# Mutating a nanobody against a Sporosarcina DUF3221 protein

The starting design is a nanobody that sits across strands and loops of a DUF3221 domain-containing protein from Sporosarcina. All structures and binding effects described here are computed; none has been measured.

Target sequence: MDGRGSYTVSTDIITGVIEIGHDFLKTGQQKKLEKQFPDYALNFKQDGRMVAEPGQSAIIKPKENETKTPAEEGGFVLETSDGSFFVAGGTEGATDYSFPEANQLTVGRRVRVEATGGIAESYPAQGAAKFVEILPDYHPVNAVLSESQAVAKAIQQNTRDFIVIEKVRYEATRSVWILTLNDERMIEIEDR

Starting nanobody: QVQLQESGGGLVQAGGSLRLSCAASGNTSSIYSMGWYRQAPGKEREFVAAIRSDGTTDYADSVKGRFTISRDNAKNTVYLQMNSLKPEDTAVYYCASGLGTYWGQGTQVTVSS

Structure prediction before any mutation:
Amino acid sequence: MDGRGSYTVSTDIITGVIEIGHDFLKTGQQKKLEKQFPDYALNFKQDGRMVAEPGQSAIIKPKENETKTPAEEGGFVLETSDGSFFVAGGTEGATDYSFPEANQLTVGRRVRVEATGGIAESYPAQGAAKFVEILPDYHPVNAVLSESQAVAKAIQQNTRDFIVIEKVRYEATRSVWILTLNDERMIEIEDR
Amino acid sequence: QVQLQESGGGLVQAGGSLRLSCAASGNTSSIYSMGWYRQAPGKEREFVAAIRSDGTTDYADSVKGRFTISRDNAKNTVYLQMNSLKPEDTAVYYCASGLGTYWGQGTQVTVSS
């Protein structure tokens, strides 16, 4: 095993079946386990994607770089460093992820994170990213800025106040981006 | 988790200098931008200086030209060099990181006239 996979083991008290949830076992490995434990009924369920192959990126790019439809999935990359990134907002809880390719992520961009193993409960939560899916960037038809550009600008303009962005919307009648923070304050970014 | 510990505060005469240190321990890969803030008695906490992940810096207008923030990544330590100190610089100085998640306990700086 490559050491980056995870698994769960459970038993069904009524049937006696042992369920093995995993994100890494190949068919040959499953057959090996069945041979090693012939007196048990084993049911293998893949609960996630396997780790990236050597030499391949763990960043998953979208089919379309932009979308004209407001996004609700994922969270915003709010900061990166060498080997980690911070995400919050949308459907992502505030989480600090270890991730070797973190410096390739773009601040302001929506991402969906598939974690390796558990997430430590704290604020922010802490985990390891197995894969990071970059989501299409929302760019309204008449907007100058995309969502990711508006988020990045808000962070850049507010570095003295540690801001955590929860929601973002474009208000076309006023040509402004409205960002709602985790403490319910609002920031307006002019669409220019 | 990251723990921040300030040091280097003390009593100094006006015009003097002090260097504050902020040592980080724990999961130091989660240290992003770091900053210094201060709070004088009866006043709200105010921004002093910050150093970003890319090494760029920002300073409050009241300290520009007198204070310098720097970072030693090998020691996981951020410094605040304070020159030409004034009585109005008297405050408890706090180090912060992790988008405001991690704060030190503070170090007292007292500038006498």
């Amino acid at each position: 095993m490559d050491g980056r996979g995870s698994y769960t083991v459970s038993t069904d008290i009524i049937t006696g079946v042992i369920e093995i949830g995993h994100d890494f076992l190949k068919t040959g490995q499953q057959k090996k386990l069945e041979k090693q434990f012939p007196d048990y009924a084993l049911n293998f369920k893949q609960d996630g994607r396997m780790v990236a192959e050597p030499g391949q990126s763990a960043i998953i790019k979208p089919k379309e770089n932009e979308t004209k439809t407001p996004a609700e999935e994922g969270g915003f990359v709010l900061e990166t460093s060498d080997g980690s990134f911070f995400v919050a907002g949308g459907t992502e809880g505030a989480t600090d992820y270890s991730f070797p390719e973190a410096n390739q992520l773009t601040v302001g961009r929506r991402v969906r994170v598939e974690a390796t193993g558990g997430i430590a409960e704290s604020y922010p939560a802490q985990g390891a990213a197995k894969f990071v899916e970059i989501l299409p960037d929302y760019h309204p038809v008449n907007a100058v800025l995309s969502e990711s550009q508006a988020v990045a600008k808000a962070i850049q303009q507010n570095t003295r106040d540690f801001i955590v962005i929860e929601k973002v919307r474009y208000e076309a009648t006023r040509s402004v981006w409205i960002l709602t923070l985790n403490d319910e304050r609002m920031i307006e970014i002019e669409d220019r | 988790q990251v723990q921040l510990q300030e040091s280097g505060g003390g009593l100094v005469q006006a015009g003097g200098s002090l260097r504050l240190s902020c040592a980080a321990s724990g999961n130091t890969s989660s240290i992003y931008s770091m900053g210094w803030y201060r709070q004088a008695p009866g006043k709200e906490r105010e921004f002093v200086a910050a150093i970003r992940s890319d090494g760029t810096t920002d300073y409050a207008d009241s300290v520009k030209g007198r204070f310098t923030i720097s970072r030693d990544n090998a020691k996981n330590t951020v410094y605040l060099q304070m020159n030409s100190l004034k009585p109005e610089d008297t405050a408890v100085y706090y180090c912060a990181s992790g988008l405001g998640t991690y704060w030190g306990q503070g170090t007292q700086v007292t500038v006498s006239s």

Numbering is sequential along each chain, not an antibody scheme. Mutated positions always belong to the binder.

In CDR1, Y32 lies against target strand residues including E79, F85 and F86, and hydrogen-bonds to target S84 and D96. Nearby, binder S33 bonds to target E79. CDR2 and the framework meet a target loop: binder R52 bonds to T159, binder D58 forms a salt bridge with R160, and binder Y37 and W103 rest against F162. In CDR3, L99 touches target F86 and T101 touches target P124.

## Trial 1: S to T at position 29, L to K at position 99

The pair is predicted to impair binding relative to the start. Originally, S29 bonds through its backbone to target S81 and S84, while L99 rests on target F86. Lysine may suit that aromatic neighbor poorly, but the variant has no reliable pose in which to check.

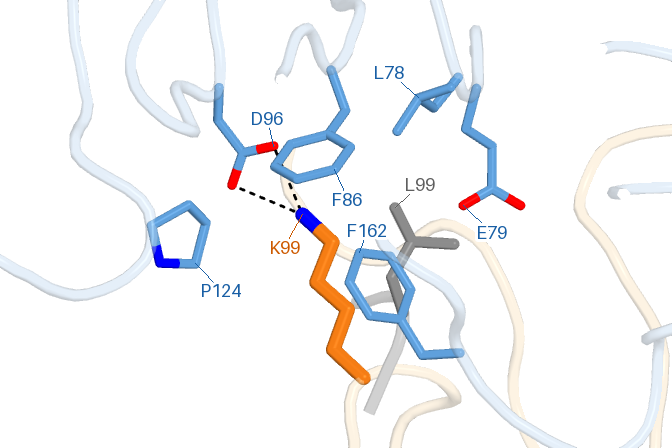
L to K at position 99 near target E79, F86 and F162, with the old side chain gray, the new one orange and target residues blue. The close-ups each come from a single predicted structure, whose polar contacts are dashed; some don't hold up in repeat predictions, and the text doesn't count them.

## Trial 2: S to N at position 29, S to G at 33, Y to D at 59, L to R at 99

Predicted binding is weaker, and the variant's placement is uncertain. Glycine removes the hydroxyl that S33 offers target E79, and arginine brings charge to a greasy contact. Y59 bonds to target R160 through its backbone, so its replacement has no obvious consequence.

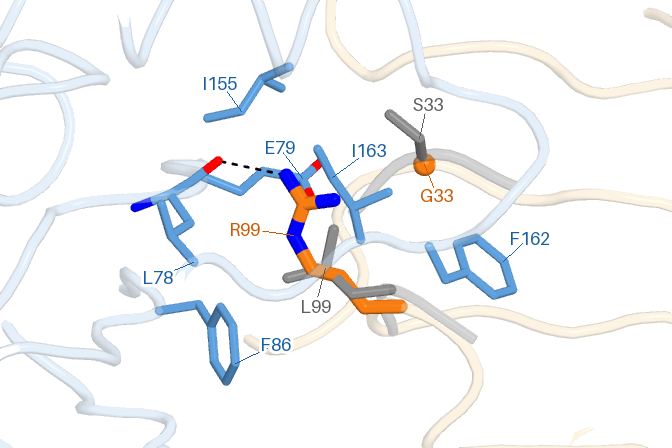
L to R at position 99 and S to G at 33, with target L78, E79, F86 and F162.

## Trial 3: Y to G at position 32, L to F at position 99

The calculation disfavors this variant and finds no dependable pose. Y32 provides both a broad ring and hydrogen bonds to the target strands. Glycine supplies no side chain, a plausible cost, although the bulkier residue at 99 may also contribute.

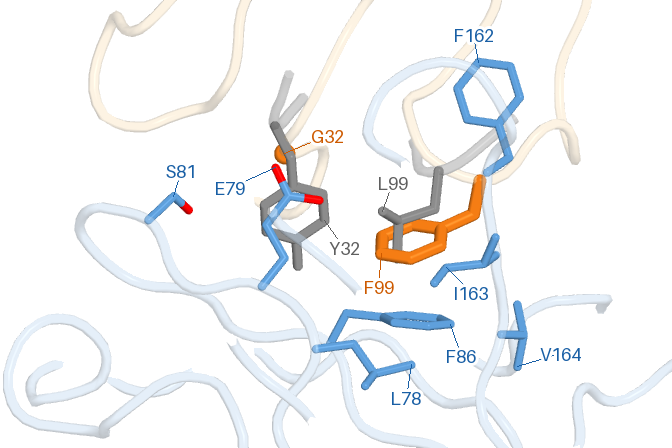
Y to G at position 32 and L to F at 99, with target E79, S81, F86 and F162.

## Trial 4: Y to S at position 32, A to I at position 96

This design is predicted to bind worse, with its pose unresolved. Serine keeps a hydroxyl but probably cannot span the distance that tyrosine does. Isoleucine may crowd the spot where binder A96 meets target F162. The start remains the running best.

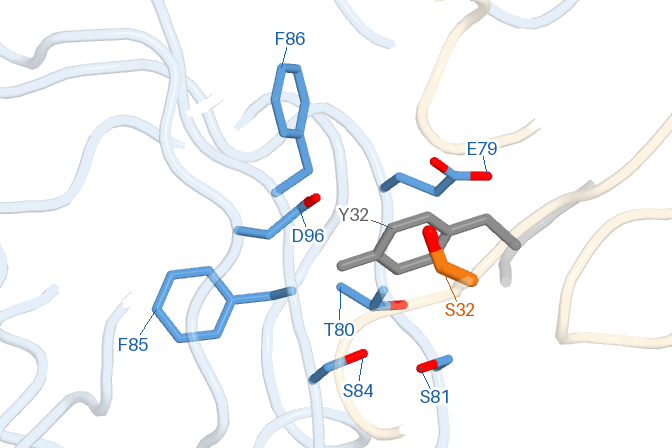
Y to S at position 32, with target E79, S84, F86 and D96.

## Trial 5: G to K at position 98, T to D at position 101

Predicted binding is much stronger, and both CDR3 mutations are carried forward. Their own contacts do not explain why: K98 only grazes target F162, where glycine had no steady contact, and D101 loses threonine's contact with target P124.

The whole pose shifts, however. Binder R52 gains a salt bridge with target E79, and binder A50 and D58 settle against target T159, while binder Y37 and A96 leave target F162. The benefit may come from this repositioning.

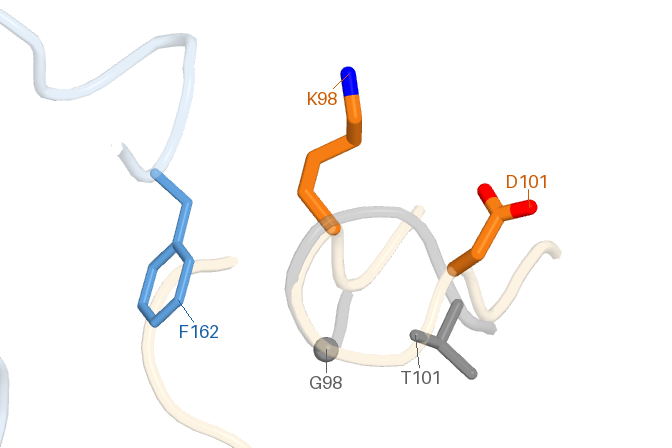
G to K at position 98 and T to D at 101, with target F162 and the earlier binder superposed on the variant's pose.

## Trial 6: S to W at position 53, L to Y at position 99

This variant is far inferior to the running best by the score. Beforehand, S53 in CDR2 skims target E79 and T80, and L99 nestles among target F86, P124 and F162. The larger rings may not fit, though no trustworthy pose is available to show it.

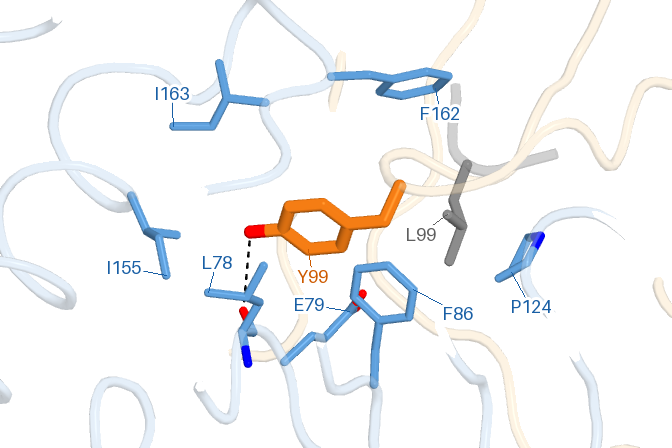
L to Y at position 99, with target E79, F86, P124 and F162.

## Trial 7: D to Y at position 58, L to Y at position 99

The two tyrosines are predicted to impair binding. Y99 bonds to target E79 and lies against target F86 and V164, so a ring can fit here. But Y58 keeps only the contact with target T159, giving up the salt bridge to target R160, and binder Y37 loses its bond to that residue's backbone. A looser hold on this loop may outweigh the new contacts.

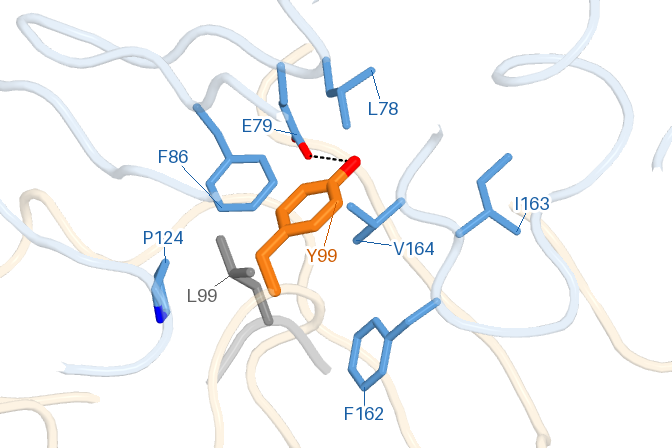
L to Y at position 99, with target E79, F86, F162 and V164.

## Trial 8: R to L at position 52, D to P at position 101

The calculation favors this pair, which joins the running best. L52 still rests on target T159 but gives up arginine's salt bridge with target E79. P101 lies against target F162, where aspartate had no steady partner, and binder Y37 and A96 return to the same ring. Better nonpolar coverage of F162 could explain the gain, although neither mutation is tested alone.

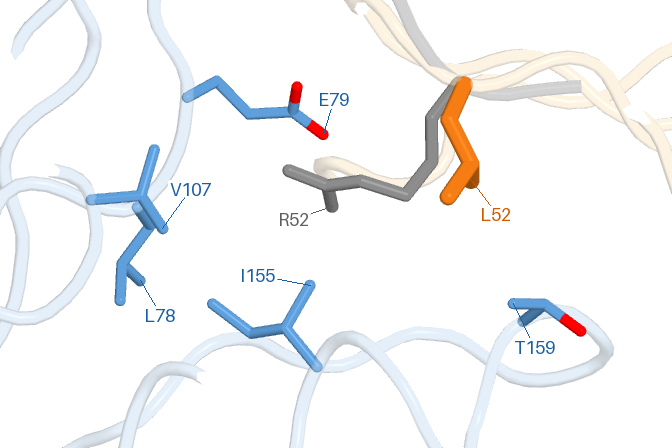
R to L at position 52, with target L78, E79 and T159.

## Trial 9: S to N at position 29, S to R at position 33

Predicted binding is much weaker, and no convincing pose emerges. In the running best, S29 only brushes target S84 and S98, while S33 bonds to target E79. Arginine complements glutamate in charge but may be too long for a site that serine already reaches.

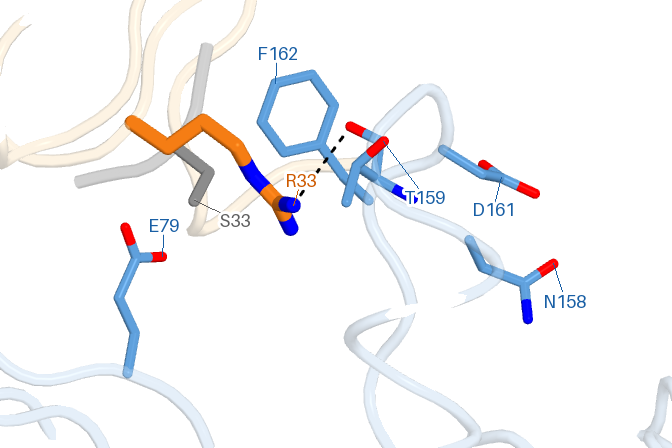
S to R at position 33, with target E79, T159, D161 and F162.

## Trial 10: G to L at position 100, Y to F at position 102

Predicted binding is essentially unchanged, so neither mutation is kept. L100 reaches target P124, whereas glycine scarcely touched the target. F102 lacks tyrosine's hydroxyl and loses both the bond to the backbone of target Y123 and the packing against Y123 and P124. These effects may cancel.

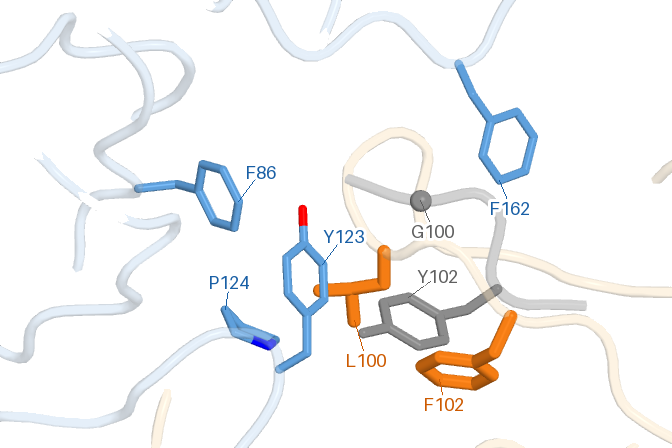
G to L at position 100 and Y to F at 102, with target F86, Y123, P124 and F162.

## Trial 11: T to M at position 28, M to S at 34, T to I at 56, Y to L at 102

Together these mutations are predicted to improve binding, and all four enter the running best. In CDR1, the long, flexible M28 reaches target D96, P124 and Q126, where threonine made no steady contact. L102 loses tyrosine's hydrogen bond but still covers target Y123 and P124. Positions 34 and 56 have no lasting target contact before or after.

Elsewhere, binder V2 meets target P124 and binder S29 bonds to target D96. Fuller coverage of this patch is a plausible reason for the gain, but no single mutation can be credited.

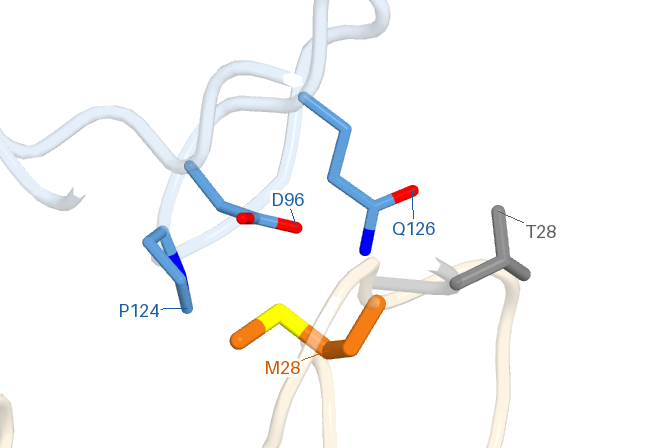
T to M at position 28, with target D96, P124 and Q126 and the earlier binder superposed on the variant's pose.

## Trial 12: M to T at position 28, Y to R at 32, K to G at 98, L to F at 99

The variant is strongly disfavored by the calculation. R32 forms salt bridges with target E79 and D96 but loses tyrosine's broad packing on the strands. In the running best, K98 now bonds to the backbone of target T159, R160 and I163; glycine loses these bonds.

T28 trades methionine's packing for hydrogen bonds, and F99 extends to target F162, I163 and V164. The new contacts apparently cannot make up for those lost.

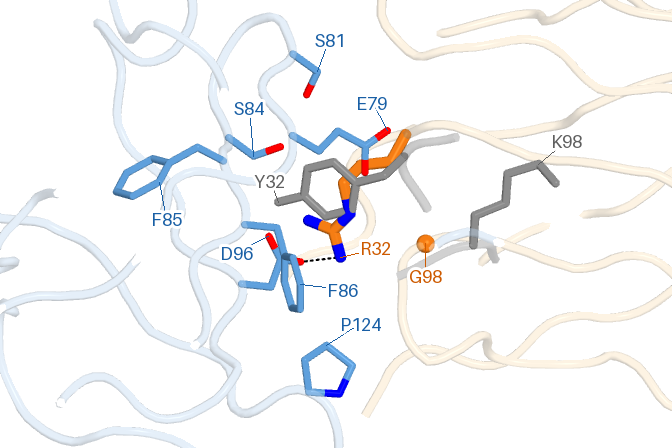
Y to R at position 32 and K to G at 98, with target E79, F86, D96 and F162.

## Trial 13: S to L at position 29, Y to S at position 32

This design is predicted to bind far worse. L29 touches target Q126 but loses serine's bonds to target D96. S32 just grazes target E79, abandoning tyrosine's other strand contacts. Binder V2 and M28 also leave target P124, suggesting that the disruption spreads beyond the mutated residues.

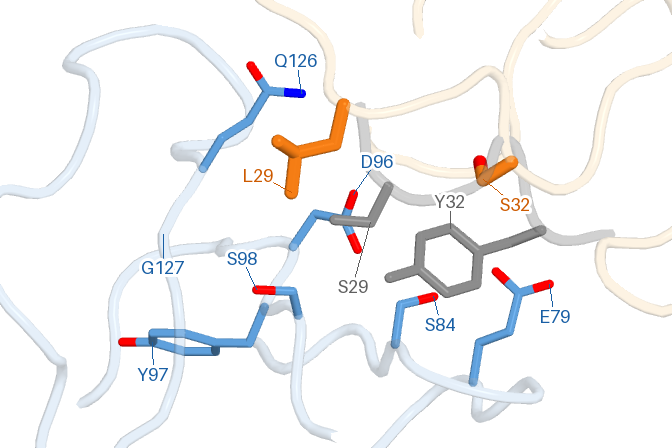
Y to S at position 32 and S to L at 29, with target E79, S84, D96 and Q126.

## Trial 14: Y to L at position 59, K to E at position 98

The pair is predicted to impair binding severely, leaving no well-defined pose. Leucine could in principle keep the backbone bond from position 59 to target R160. Glutamate, however, cannot replace lysine as a donor to the backbone carbonyls of target T159 and R160, making the charge reversal the likelier cause.

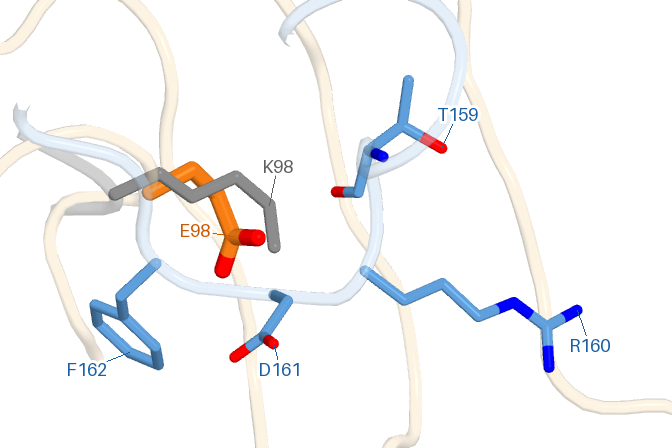
K to E at position 98, with target T159, R160, D161 and F162 and the variant superposed on the earlier pose.

## Trial 15: Y to D at position 32, S to V at 53, S to A at 97, L to P at 99

By the score this variant is greatly inferior, and its pose is uncertain. Aspartate replaces a ring with negative charge near acidic target E79 and D96. Valine removes the hydroxyl of S53, which now bonds to target E79 and T80. Proline may distort CDR3 where L99 meets target L78, E79 and F86. S97 has only a marginal contact with target F162 to lose.

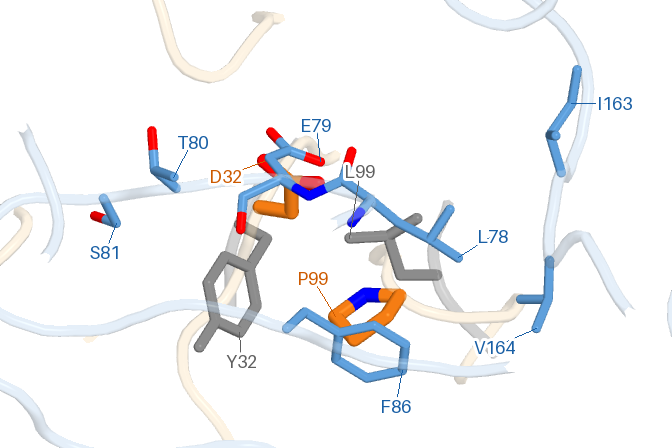
Y to D at position 32 and L to P at 99, with target L78, E79, S81 and F86 and the variant superposed on the earlier pose.

## Trial 16: L to T at position 52, G to W at position 100

The calculation finds little difference, and the running best stands. W100 covers target F86, Y123 and P124 but lacks glycine's backbone bonds to target Y123 and N182. T52 loses leucine's contact with target T159, and binder L102 leaves target P124. The large ring seems to exchange contacts more than add them.

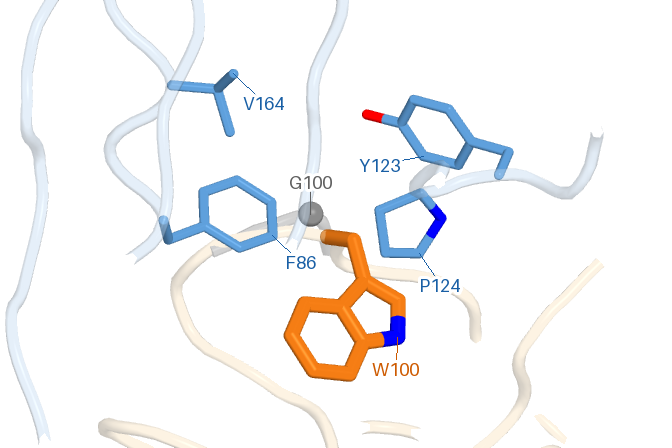
G to W at position 100, with target F86, Y123, P124 and V164.

## Trial 17: N to Q at position 27, S to P at 53, D to V at 58, G to A at 100

Predicted binding is far weaker, with no reliable pose. Proline has neither the hydroxyl nor the backbone NH that serine can offer target E79, and valine cannot form a salt bridge with target R160. N27 only skims target D96 and Q126. Position 100 has accepted larger residues, so alanine's size is an unlikely explanation.

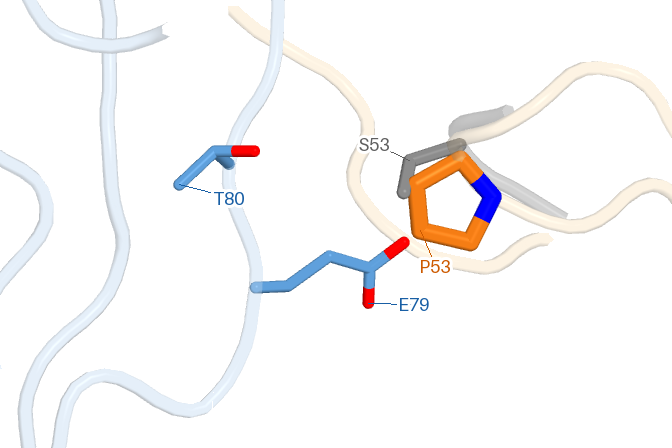
S to P at position 53, with target E79 and T80 and the variant superposed on the earlier pose.

## The resulting design

The overall best is the design from trial 11, predicted to bind far better than the start, with a confidently modelled interface. It differs from the start by M28, S34, L52, I56, K98, P101 and L102.

Final nanobody: QVQLQESGGGLVQAGGSLRLSCAASGNMSSIYSSGWYRQAPGKEREFVAAILSDGITDYADSVKGRFTISRDNAKNTVYLQMNSLKPEDTAVYYCASKLGPLWGQGTQVTVSS

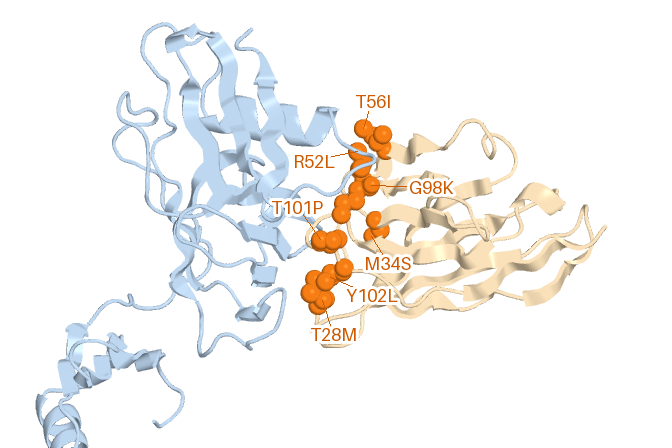
The whole complex, with the target pale blue, the binder pale orange and side chains that differ from the start as orange spheres.

## What this target wants from a binder

Every trial combines mutations, so preferences at single positions are inferences. On the target strands, the predictions favor tyrosine at binder position 32, combining broad packing with hydrogen bonds. They also favor serines at 29, 33 and 53, bonding to acidic target D96 and E79, and leucine at 99 against target L78 and F86.

At the target loop from T159 to I163, the favored binder offers K98 to the backbone, D58 to the charge of R160 and L52 to T159. Binder Y37, A96, P101 and W103 surround target F162. Around target Y123 and P124, the predictions favor nonpolar side chains such as binder M28 and L102, while extra bulk at position 100 brings no evident gain.

The calculations argue against small or charged residues at 32, loss of the serine hydroxyls, removal or reversal of the charges at 58 and 98, and charged, aromatic or proline replacements at 99. New salt bridges or wider contacts are not favored when they come at the expense of these interactions.